The target is a cystatin-B-like protein from Anura, the frogs and toads. Every structure and every outcome below is a model's reading of the interface, computed and not measured at the bench.

Target sequence: MAMVGGLGKSKPADEALQTLCDQVRPEVEAREGRTFSTFTAVECKTQVVSGTNYFIKVQVSDDEFIHVRVHKALPHEQGKLTLSACQGGKTKQDEILHF
Starting antibody, heavy-chain and light-chain variable domains: VH: EVQLVESGGGLVQPGGSLRLSCAASGFTISKVRTHWVRQAPGKGLEWVASIFHPLNYKSYADSVKGRFTISADTSKNTAYLQMNSLRAEDTAVYYCARDFQLKNGRITGALDYWGQGTLVTVSS VL: DIQMTQSPSSLSASVGDRVTITCRASQSISRYFAWYQQKPGKAPKLLIYSITTLQSGVPSRFSGSRSGTDFTLTISSLQPEDFATYYCQQRLDALYTFGQGTKVEIK

Structure prediction before any mutation:
């Protein structure tokens, strides 16, 4: 592995990313201290590590966004998902940055 | 009017236990996050624990993990802090506080209402 | 671990002075940041939440600002009731951290 840590270009969310988000949604809600009526992934950036870090912009209302970081383990670890961090209080215009 | 009233403080020997209560009125604890924050005599504020009641999600400062347990009885609108294996450095005024959530559901991460505190003294 | 370091630890000032208190985070944090005022024998009182928003009933002489990981509380013209200890506080991932406090005393 020649490099670890470069944050990839932003890509629109797809159904696979939404499925990933749905699996960590309960923990995001618990950490934020709020249940959401909507939880829609809109875009992500990825980082190659041992597995993949997903930095995801999630829409939770018309004008409210949360950035989440999810680690997906390698296939020999069954692609286990871990919610690594979340940052609330974001807007649509806030760019996904490393955190 | 929103009010938080702590009780259960007192003098206890090292290694002992106490349970603190936080009775809430003017709001329903089952919908919000509730906190314990302590202050040793002449010292600053130290966050201890919180519970997000809707999902029963608990978090603790490293200094109290394994010794303290936060809980709630939503039928009595009361939060609790069970403190075990008490040490001299746990001596403090213990405040109960409410996490401030705006009417639109957004979270501030701030604590808008505090009780007046209950003193816990851990001493031989 | 996120540490919040306040400066100064204490200061002396006169009524009418402009007072500035700084809180530095040990790393980048979220917008979940607040300032509190505490008088002796009393519980803390929320002054400012979300970095810049005044809590209801707080006088407009109080203001908050941010530059990177540095957060500032300013009292534009100190009043007799403002002599107190001030605390900053942040939250990330359901973990809460207070600064060590800044005592504002009468000169």
């Amino acid at each position: 592995m020649a490099m670890v840590g470069g944050l990839g270009k932003s890509k629109p969310a797809d159904e696979a990313l939404q499925t990933l988000c749905d699996q960590v949604r309960p923990e995001v809600e618990a950490r934020e201290g709020r249940t959401f009526s909507t939880f829609t992934a809109v875009e992500c950036k990825t980082q190659v590590v041992s597995g993949t870090n997903y930095f995801i912009k999630v829409q939770v209302s018309d004008d409210e966004f949360i950035h989440v970081r999810v680690h997906k383990a390698l296939p020999h670890e069954q692609g286990k998902l871990t919610l690594s961090a979340c940052q609330g209080g974001k807007t649509k215009q806030d760019e996904i940055l490393h955190f | 009017e929103v009010q938080l009233v702590e009780s259960g403080g007192g003098l206890v020997q090292p290694g002992g236990s106490l349970r603190l209560s936080c009775a809430a009125s003017g709001f329903t604890i089952s919908k919000v996050r509730t906190h314990w924050v302590r202050q040793a005599p002449g010292k600053g504020l130290e966050w201890v624990a919180s519970i997000f009641h809707p999902l029963n999600y608990k978090s603790y400062a490293d200094s109290v993990k394994g010794r303290f347990t936060i809980s709630a009885d939503t039928s009595k609108n009361t939060a609790y802090l069970q403190m075990n294996s008490l040490r001299a450095e746990d001596t403090a005024v213990y405040y109960c506080a409410r996490d401030f959530q705006l009417k639109n559901g957004r979270i501030t991460g701030a604590l808008d209402y505090w009780g007046q505190g209950t003193l816990v003294t851990v001493s031989s | 671990d996120i540490q919040m370091t306040q400066s100064p630890s204490s200061l002396s000032a006169s009524v009418g002075d402009r007072v500035t208190i700084t809180c530095r985070a040990s790393q980048s944090i979220s917008r979940y940041f607040a300032w509190y005022q505490q008088k002796p024998g009393k519980a803390p009182k929320l002054l400012i939440y979300s970095i810049t928003t005044l809590q209801s009933g707080v006088p407009s002489r109080f203001s908050g600002s941010r530059s990177g990981t540095d957060f500032t509380l300013t009292i534009s013209s100190l009043q007799p009731e403002d002599f107190a200890t001030y605390y900053c506080q942040q939250r990330l991932d359901a973990l809460y951290t207070f600064g060590q406090g800044t005592k504002v005393e009468i000169k």

Residues are numbered sequentially along each chain shown. The antibody sits on the end of a target helix, around Glu29 to Glu32, and on the loop that follows, Gly33 and Arg34. Two strand regions flank it: Asp63 and Glu64 on one, Ala85 to Gly88 on the other. The surface mixes acidic residues, basic residues and exposed backbone.

In the starting model, heavy-chain Arg33, Phe52, Leu55 and Tyr57 cover the helix end and loop, while heavy-chain Arg106 reaches Asp63 and Glu64. Light-chain Tyr32, Arg91, Asp93 and Ala94 gather around target Arg31 and Glu32. This design is the first reference; a mutation joins the reference only if the new design is predicted to be better.

Round 1: heavy-chain position 106

Heavy-chain arginine 106 to glycine changes a long, charged residue in CDR-H3 to one with no side chain. How does the variant compare with the reference in predicted affinity for the target?

Prediction: it falls short of the reference, which stays as it is. Arg106 forms salt bridges with target Asp63 and Glu64 and also lies against Glu64. Gly106 keeps only a faint touch on target Arg34. The likely reason is the lost positive charge opposite two acidic residues.

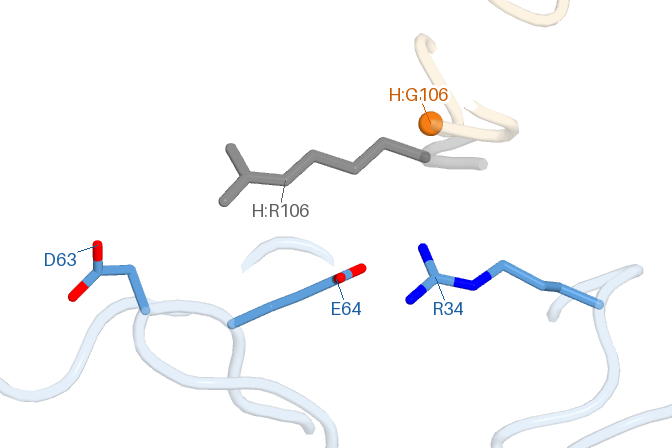
Heavy-chain arginine 106 to glycine, with the old side chain in gray, the new residue in orange and target Arg34, Asp63 and Glu64 in blue. Each close-up shows one of several predicted models, with close polar atoms joined by dashes; a bond that most other predictions lack is treated as absent in the text.

Round 2: heavy-chain position 57

Heavy-chain tyrosine 57 to leucine, in CDR-H2, swaps an aromatic residue for a smaller greasy one. Is the variant predicted to bind worse than the reference?

Prediction: yes, far worse, and the reference is unchanged. Tyr57 rests on target Ala30 and Arg31 at the helix end. With Leu57 the model cannot place the residue against the target with confidence, so there are no new contacts to read. Leucine probably cannot replace the broad aromatic ring here.

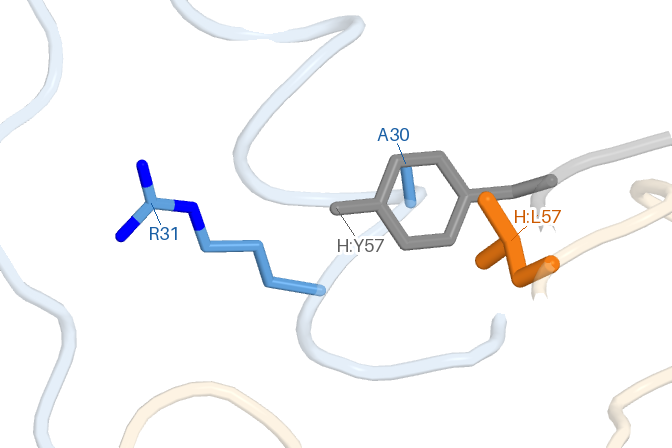
Heavy-chain tyrosine 57 to leucine, shown with target Ala30 and Arg31.

Round 3: light-chain position 92

Light-chain leucine 92 to glutamate, in CDR-L3, puts a negative charge where a greasy side chain was. Is the variant predicted to be the better binder here?

Prediction: yes, better, so Glu92 joins the reference. The contacts give little explanation: Leu92 only grazes target Cys86, and Glu92 only grazes Cys86 and Gln87. One tentative reading is that a polar side chain is more at ease than leucine beside polar Gln87.

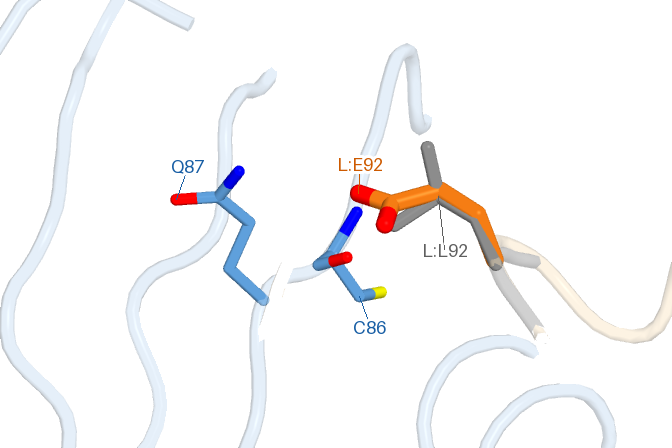
Light-chain leucine 92 to glutamate, shown with target Cys86 and Gln87.

Round 4: light-chain position 94

Light-chain alanine 94 to serine, also in CDR-L3, adds a single hydroxyl group. Is the effect on predicted affinity positive, negative or null?

Prediction: negative, and the reference, with Glu92, stays. Ala94 sits against target Arg31, and Ser94 does the same. Light-chain Glu92 even gains a hydrogen bond to target Gln87. Nothing in these contacts accounts for the loss.

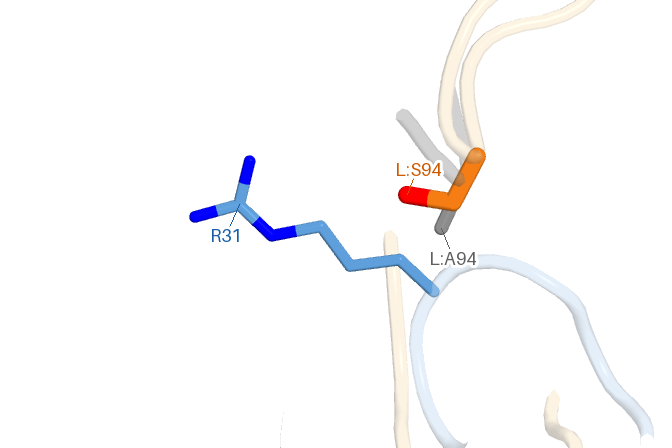
Light-chain alanine 94 to serine, shown with target Arg31.

Round 5: heavy-chain position 105 and light-chain position 94

Two mutations come together: heavy-chain glycine 105 to tyrosine in CDR-H3, and light-chain alanine 94 to aspartate in CDR-L3. How does the pair compare with the reference in predicted affinity?

Prediction: it falls far short, and the reference is kept. The backbone of Gly105 hydrogen-bonds to target Arg34; Tyr105 merely brushes that residue. Asp94 has only a slight touch on target Arg31, where Ala94 rests firmly. Several contacts appear elsewhere: light-chain Ser30 bonds to the backbone of target Gly88, light-chain Tyr32 meets Gly89, and Glu92 bonds to Gln87. They do not rescue the design. Tyrosine's bulk may disturb the spot glycine fills, but the two effects cannot be separated.

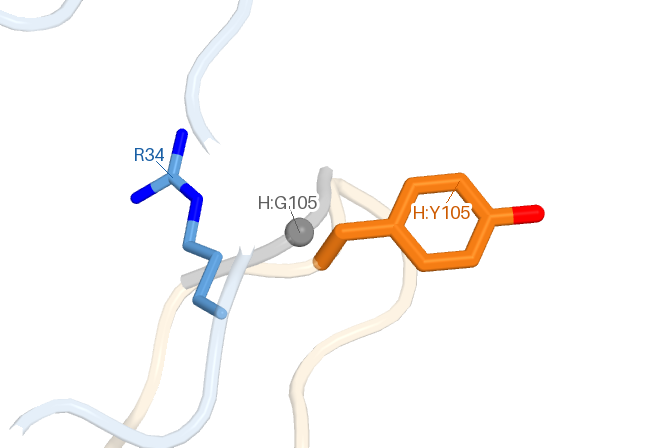
Heavy-chain glycine 105 to tyrosine, shown with target Arg34.

Round 6: light-chain positions 30 and 31

Two neighbors in CDR-L1 change at once: light-chain serine 30 to lysine and light-chain arginine 31 to methionine. Is the variant predicted to bind worse than the reference?

Prediction: yes, far worse, and the reference does not move. Ser30 lies on target Gln87, while Lys30 ends up near target Lys90, another positive charge. Arg31 hydrogen-bonds to the backbone of target Gly89; Met31 only skims Gly88 and Gly89. Light-chain Ala94 also loses its contact with target Arg31, although heavy-chain Arg106 gains a hydrogen bond to the backbone of Asp63. Repulsion between the two lysines is a plausible contributor, but the shares of the two mutations are unknown.

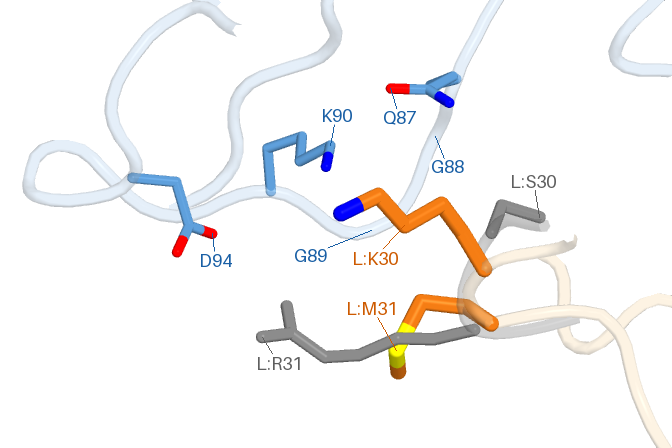
Light-chain serine 30 to lysine and arginine 31 to methionine, shown with target Gln87, Gly88, Gly89, Lys90 and Asp94.

Round 7: heavy-chain position 33

Heavy-chain arginine 33 to glutamine, in CDR-H1, keeps a polar side chain but shortens it and removes its charge. Is the variant predicted to be the better binder here?

Prediction: no, worse, so Arg33 remains in the reference. Its side chain hydrogen-bonds to the backbone of target Ala30 and Arg31, and Gln33 manages only a light touch on Gly33. Light-chain Arg91 gains a salt bridge with target Glu32, while light-chain Tyr32 loses its packing there. Glutamine is probably too short to replace arginine's reach.

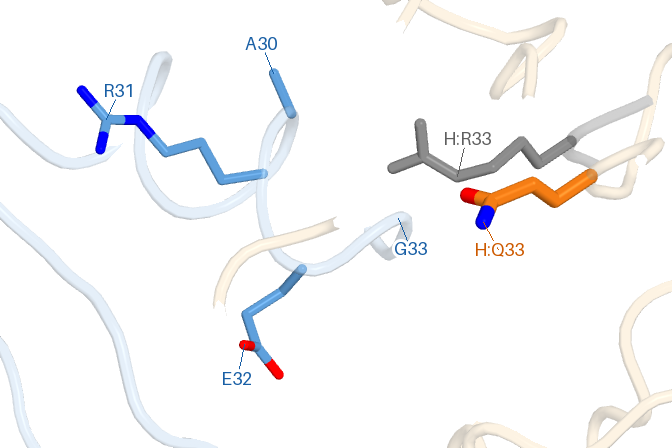
Heavy-chain arginine 33 to glutamine, shown with target Ala30, Arg31, Glu32 and Gly33.

Round 8: light-chain position 31

Light-chain arginine 31 to asparagine returns to CDR-L1, this time with a single mutation. Is the effect on predicted affinity positive, negative or null?

Prediction: positive, so the reference now carries Asn31 and Glu92 in the light chain. This happens even though Arg31's hydrogen bond to the backbone of target Gly89 disappears and Asn31 only lightly meets Gly88 and Gly89. The contacts do not explain the gain. Perhaps a smaller, uncharged polar residue simply suits this spot.

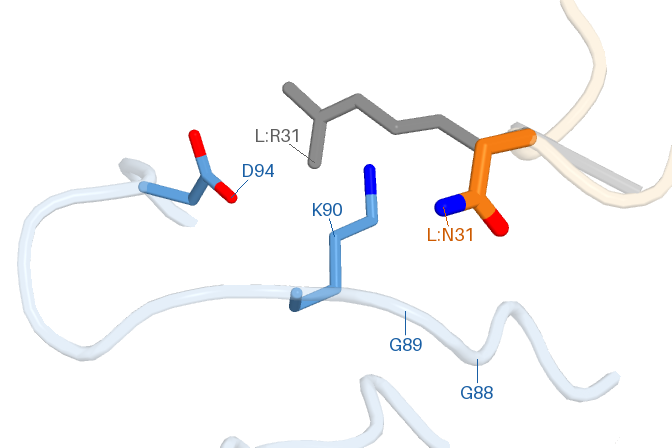
Light-chain arginine 31 to asparagine, shown with target Gly88, Gly89, Lys90 and Asp94.

Round 9: light-chain position 29

Light-chain isoleucine 29 to serine, in CDR-L1, trades a greasy side chain for a small polar one. How does the variant compare with the reference in predicted affinity?

Prediction: it falls short, and the reference stands. Ile29 has only a marginal touch on target Gln87, and Ser29 has similarly faint ones on Gln87 and Lys90. Direct contact therefore explains little. Isoleucine may matter more for supporting its own loop.

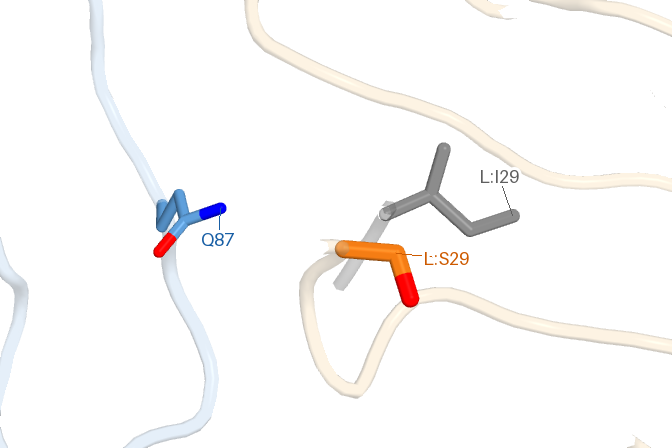
Light-chain isoleucine 29 to serine, shown with target Gln87.

Round 10: heavy-chain position 33 and light-chain position 31

Here heavy-chain arginine 33 to alanine, in CDR-H1, is joined by light-chain asparagine 31 to arginine, which restores the starting residue in CDR-L1. Is the variant predicted to bind worse than the reference?

Prediction: yes, far worse, and the reference keeps Arg33 and Asn31. Ala33 has no steady contact with the target, so the hydrogen bonds to the backbone of Ala30 and Arg31 are gone. Light-chain Arg31 regains its bond to the backbone of target Gly89 and adds a salt bridge with Asp94. Light-chain Ala94 gains a backbone-to-backbone hydrogen bond with target Arg31, but light-chain Asp93 no longer lies on Ala85. Round 8 already predicts that arginine is the weaker choice at light-chain position 31; losing Arg33's polar reach probably adds to the fall.

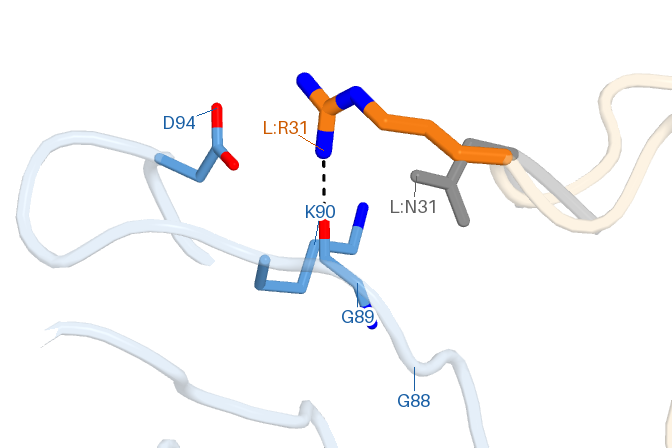
Light-chain asparagine 31 to arginine, shown with target Gly88, Gly89, Lys90 and Asp94.

Round 11: heavy-chain positions 33 and 52

Two heavy-chain mutations are paired: arginine 33 to histidine in CDR-H1 and phenylalanine 52 to tyrosine in CDR-H2. Is the variant predicted to be the better binder here?

Prediction: no, far worse, and the reference is unchanged. His33 rests on target Gly33 but loses Arg33's hydrogen bonds to the backbone of Ala30 and Arg31. Tyr52 keeps Phe52's contacts with target Gly33 and Arg34 and adds a hydrogen bond to the backbone of Gly33. Heavy-chain Gly105 loses its backbone bond to Arg34. Histidine's shorter reach is a reasonable suspect, though the pairing leaves Tyr52's own effect open.

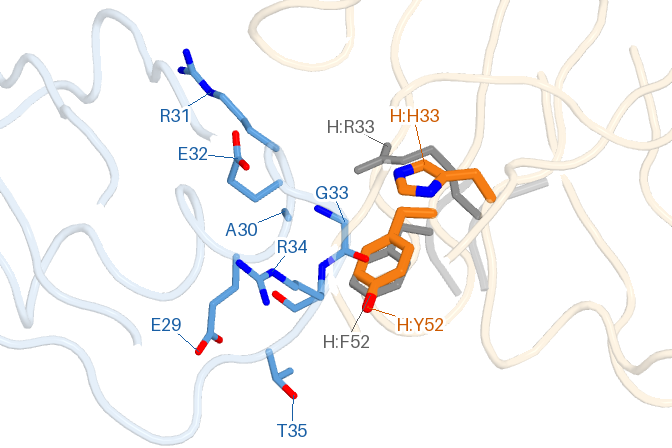
Heavy-chain arginine 33 to histidine and phenylalanine 52 to tyrosine, shown with target residues Glu29 to Thr35.

Round 12: heavy-chain position 99

Heavy-chain aspartate 99 to tyrosine, in CDR-H3, replaces a small acidic residue with a large aromatic one. Is the effect on predicted affinity positive, negative or null?

Prediction: negative, and strongly so; Asp99 stays in the reference. Asp99 has no steady contact with the target, and Tyr99 adds only a faint one with Glu32. Heavy-chain Arg106 gains a hydrogen bond to the backbone of Asp63, and heavy-chain Ile107 now lies on Glu32. Since contacts are gained, not lost, they do not explain the drop. Tyrosine's size may upset the loop itself.

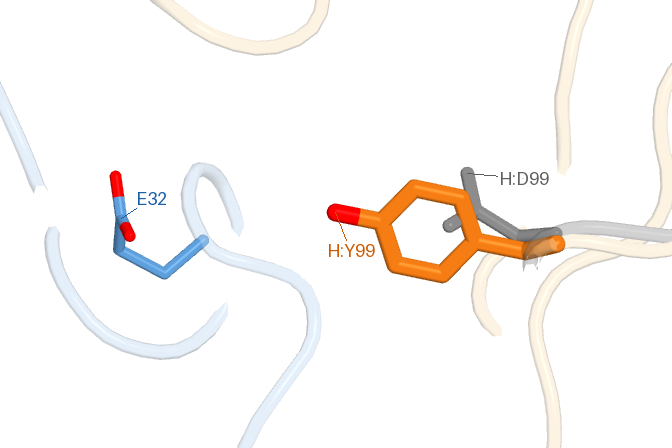
Heavy-chain aspartate 99 to tyrosine, shown with target Glu32.

Round 13: light-chain position 32

Light-chain tyrosine 32 to arginine, in CDR-L1, offers a positive charge to a site that includes target Glu32. How does the variant compare with the reference in predicted affinity?

Prediction: it falls far short, and Tyr32 is retained. Tyr32 hydrogen-bonds to target Glu32 and lies against both Glu32 and Gly88. Arg32 forms a salt bridge with Glu32 and still covers Gly88, but the packing on Glu32 is lost. The new charge pair seems not to make up for the missing aromatic ring.

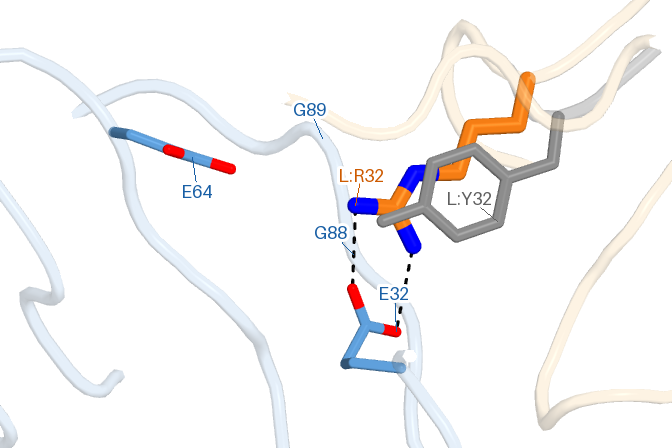
Light-chain tyrosine 32 to arginine, shown with target Glu32, Glu64, Gly88 and Gly89.

Round 14: heavy-chain positions 55 and 107

Two heavy-chain mutations arrive together: leucine 55 to tyrosine in CDR-H2 and isoleucine 107 to valine in CDR-H3. Is the variant predicted to bind worse than the reference?

Prediction: no, it is better, and both mutations join the reference. Leu55 lies on target Glu29 and Ala30. Tyr55 keeps those contacts, extends to Pro26 and hydrogen-bonds to Glu29. Val107 rests on target Arg34, just as Ile107 does in the reference, and heavy-chain Phe52 gains contact with Ala30. Tyrosine's larger, partly polar surface plausibly helps, but no variant tests either mutation alone.

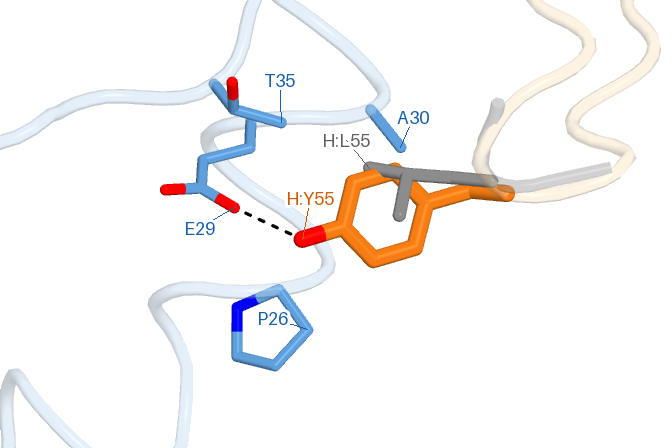
Heavy-chain leucine 55 to tyrosine, shown with target Pro26, Glu29, Ala30 and Thr35.

Round 15: heavy-chain positions 33 and 105

Heavy-chain arginine 33 to serine in CDR-H1 is combined with heavy-chain glycine 105 to aspartate in CDR-H3. Is the variant predicted to be the better binder here?

Prediction: no, far worse, and the reference stands. Ser33 only grazes target Gly33, without Arg33's bonds to the backbone of Ala30 and Arg31. Asp105 preserves the backbone hydrogen bond to target Arg34. Light-chain Arg91 loses its salt bridge with Glu32, and light-chain Asp93 its packing on Ala85. Serine is likely too small to do arginine's work, though aspartate's share is not isolated.

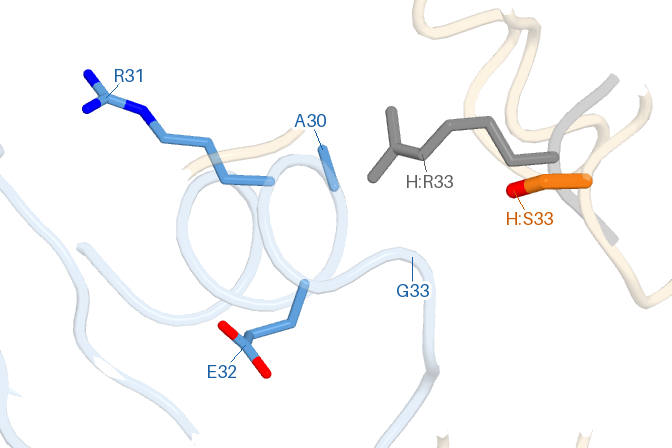
Heavy-chain arginine 33 to serine, shown with target Ala30, Arg31, Glu32 and Gly33.

The best design

The overall best is the reference from round 14. It differs from the start by heavy-chain Tyr55 and Val107 and light-chain Asn31 and Glu92, and it is predicted to be a far better binder than the starting antibody.

Final antibody, heavy-chain and light-chain variable domains: VH: EVQLVESGGGLVQPGGSLRLSCAASGFTISKVRTHWVRQAPGKGLEWVASIFHPYNYKSYADSVKGRFTISADTSKNTAYLQMNSLRAEDTAVYYCARDFQLKNGRVTGALDYWGQGTLVTVSS VL: DIQMTQSPSSLSASVGDRVTITCRASQSISNYFAWYQQKPGKAPKLLIYSITTLQSGVPSRFSGSRSGTDFTLTISSLQPEDFATYYCQQREDALYTFGQGTKVEIK

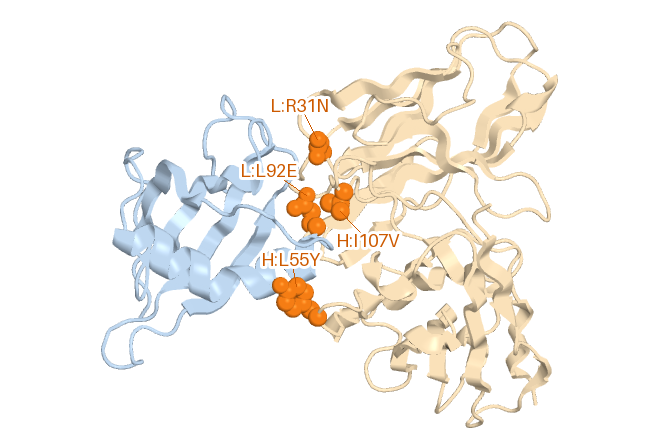
The whole final complex, with the target in pale blue, the binder in pale orange and the side chains that differ from the start as orange spheres.

What this target wants from a binder

At the helix end, the predictions favor a long, polar arginine at heavy-chain position 33, bonded to the backbone of target Ala30 and Arg31. Glutamine alone is predicted to be worse, and alanine, histidine and serine all appear in designs that fall much further, each with a partner mutation. Beside it, aromatic residues look valuable: Tyr57 clearly outranks leucine, and Tyr55 is promising, though it is tested only together with Val107. Phe52 covers the loop; tyrosine there remains unresolved.

Toward target Asp63 and Glu64, a positive charge is favored, as heavy-chain Arg106 provides. Charge alone is not enough everywhere: at light-chain position 32, facing target Glu32, tyrosine is preferred over arginine. Light-chain Arg91 and Asp93 also hold contacts around Arg31 and Glu32, but neither is tested by mutation.

Near target Gln87 to Lys90, the predictions favor asparagine over arginine at light-chain position 31 and glutamate over leucine at position 92. Adding lysine at position 30 looks risky beside Lys90, although that evidence comes from a double mutation. Small Ala94 is best left alone, since even serine is predicted to cost affinity.

Finally, residues with little target contact still deserve care. Replacing light-chain Ile29 with serine or heavy-chain Asp99 with tyrosine is predicted to hurt, and both designs that change heavy-chain Gly105 do poorly, each alongside another mutation. Counting contacts is therefore no substitute for asking what each residue does within its own loop.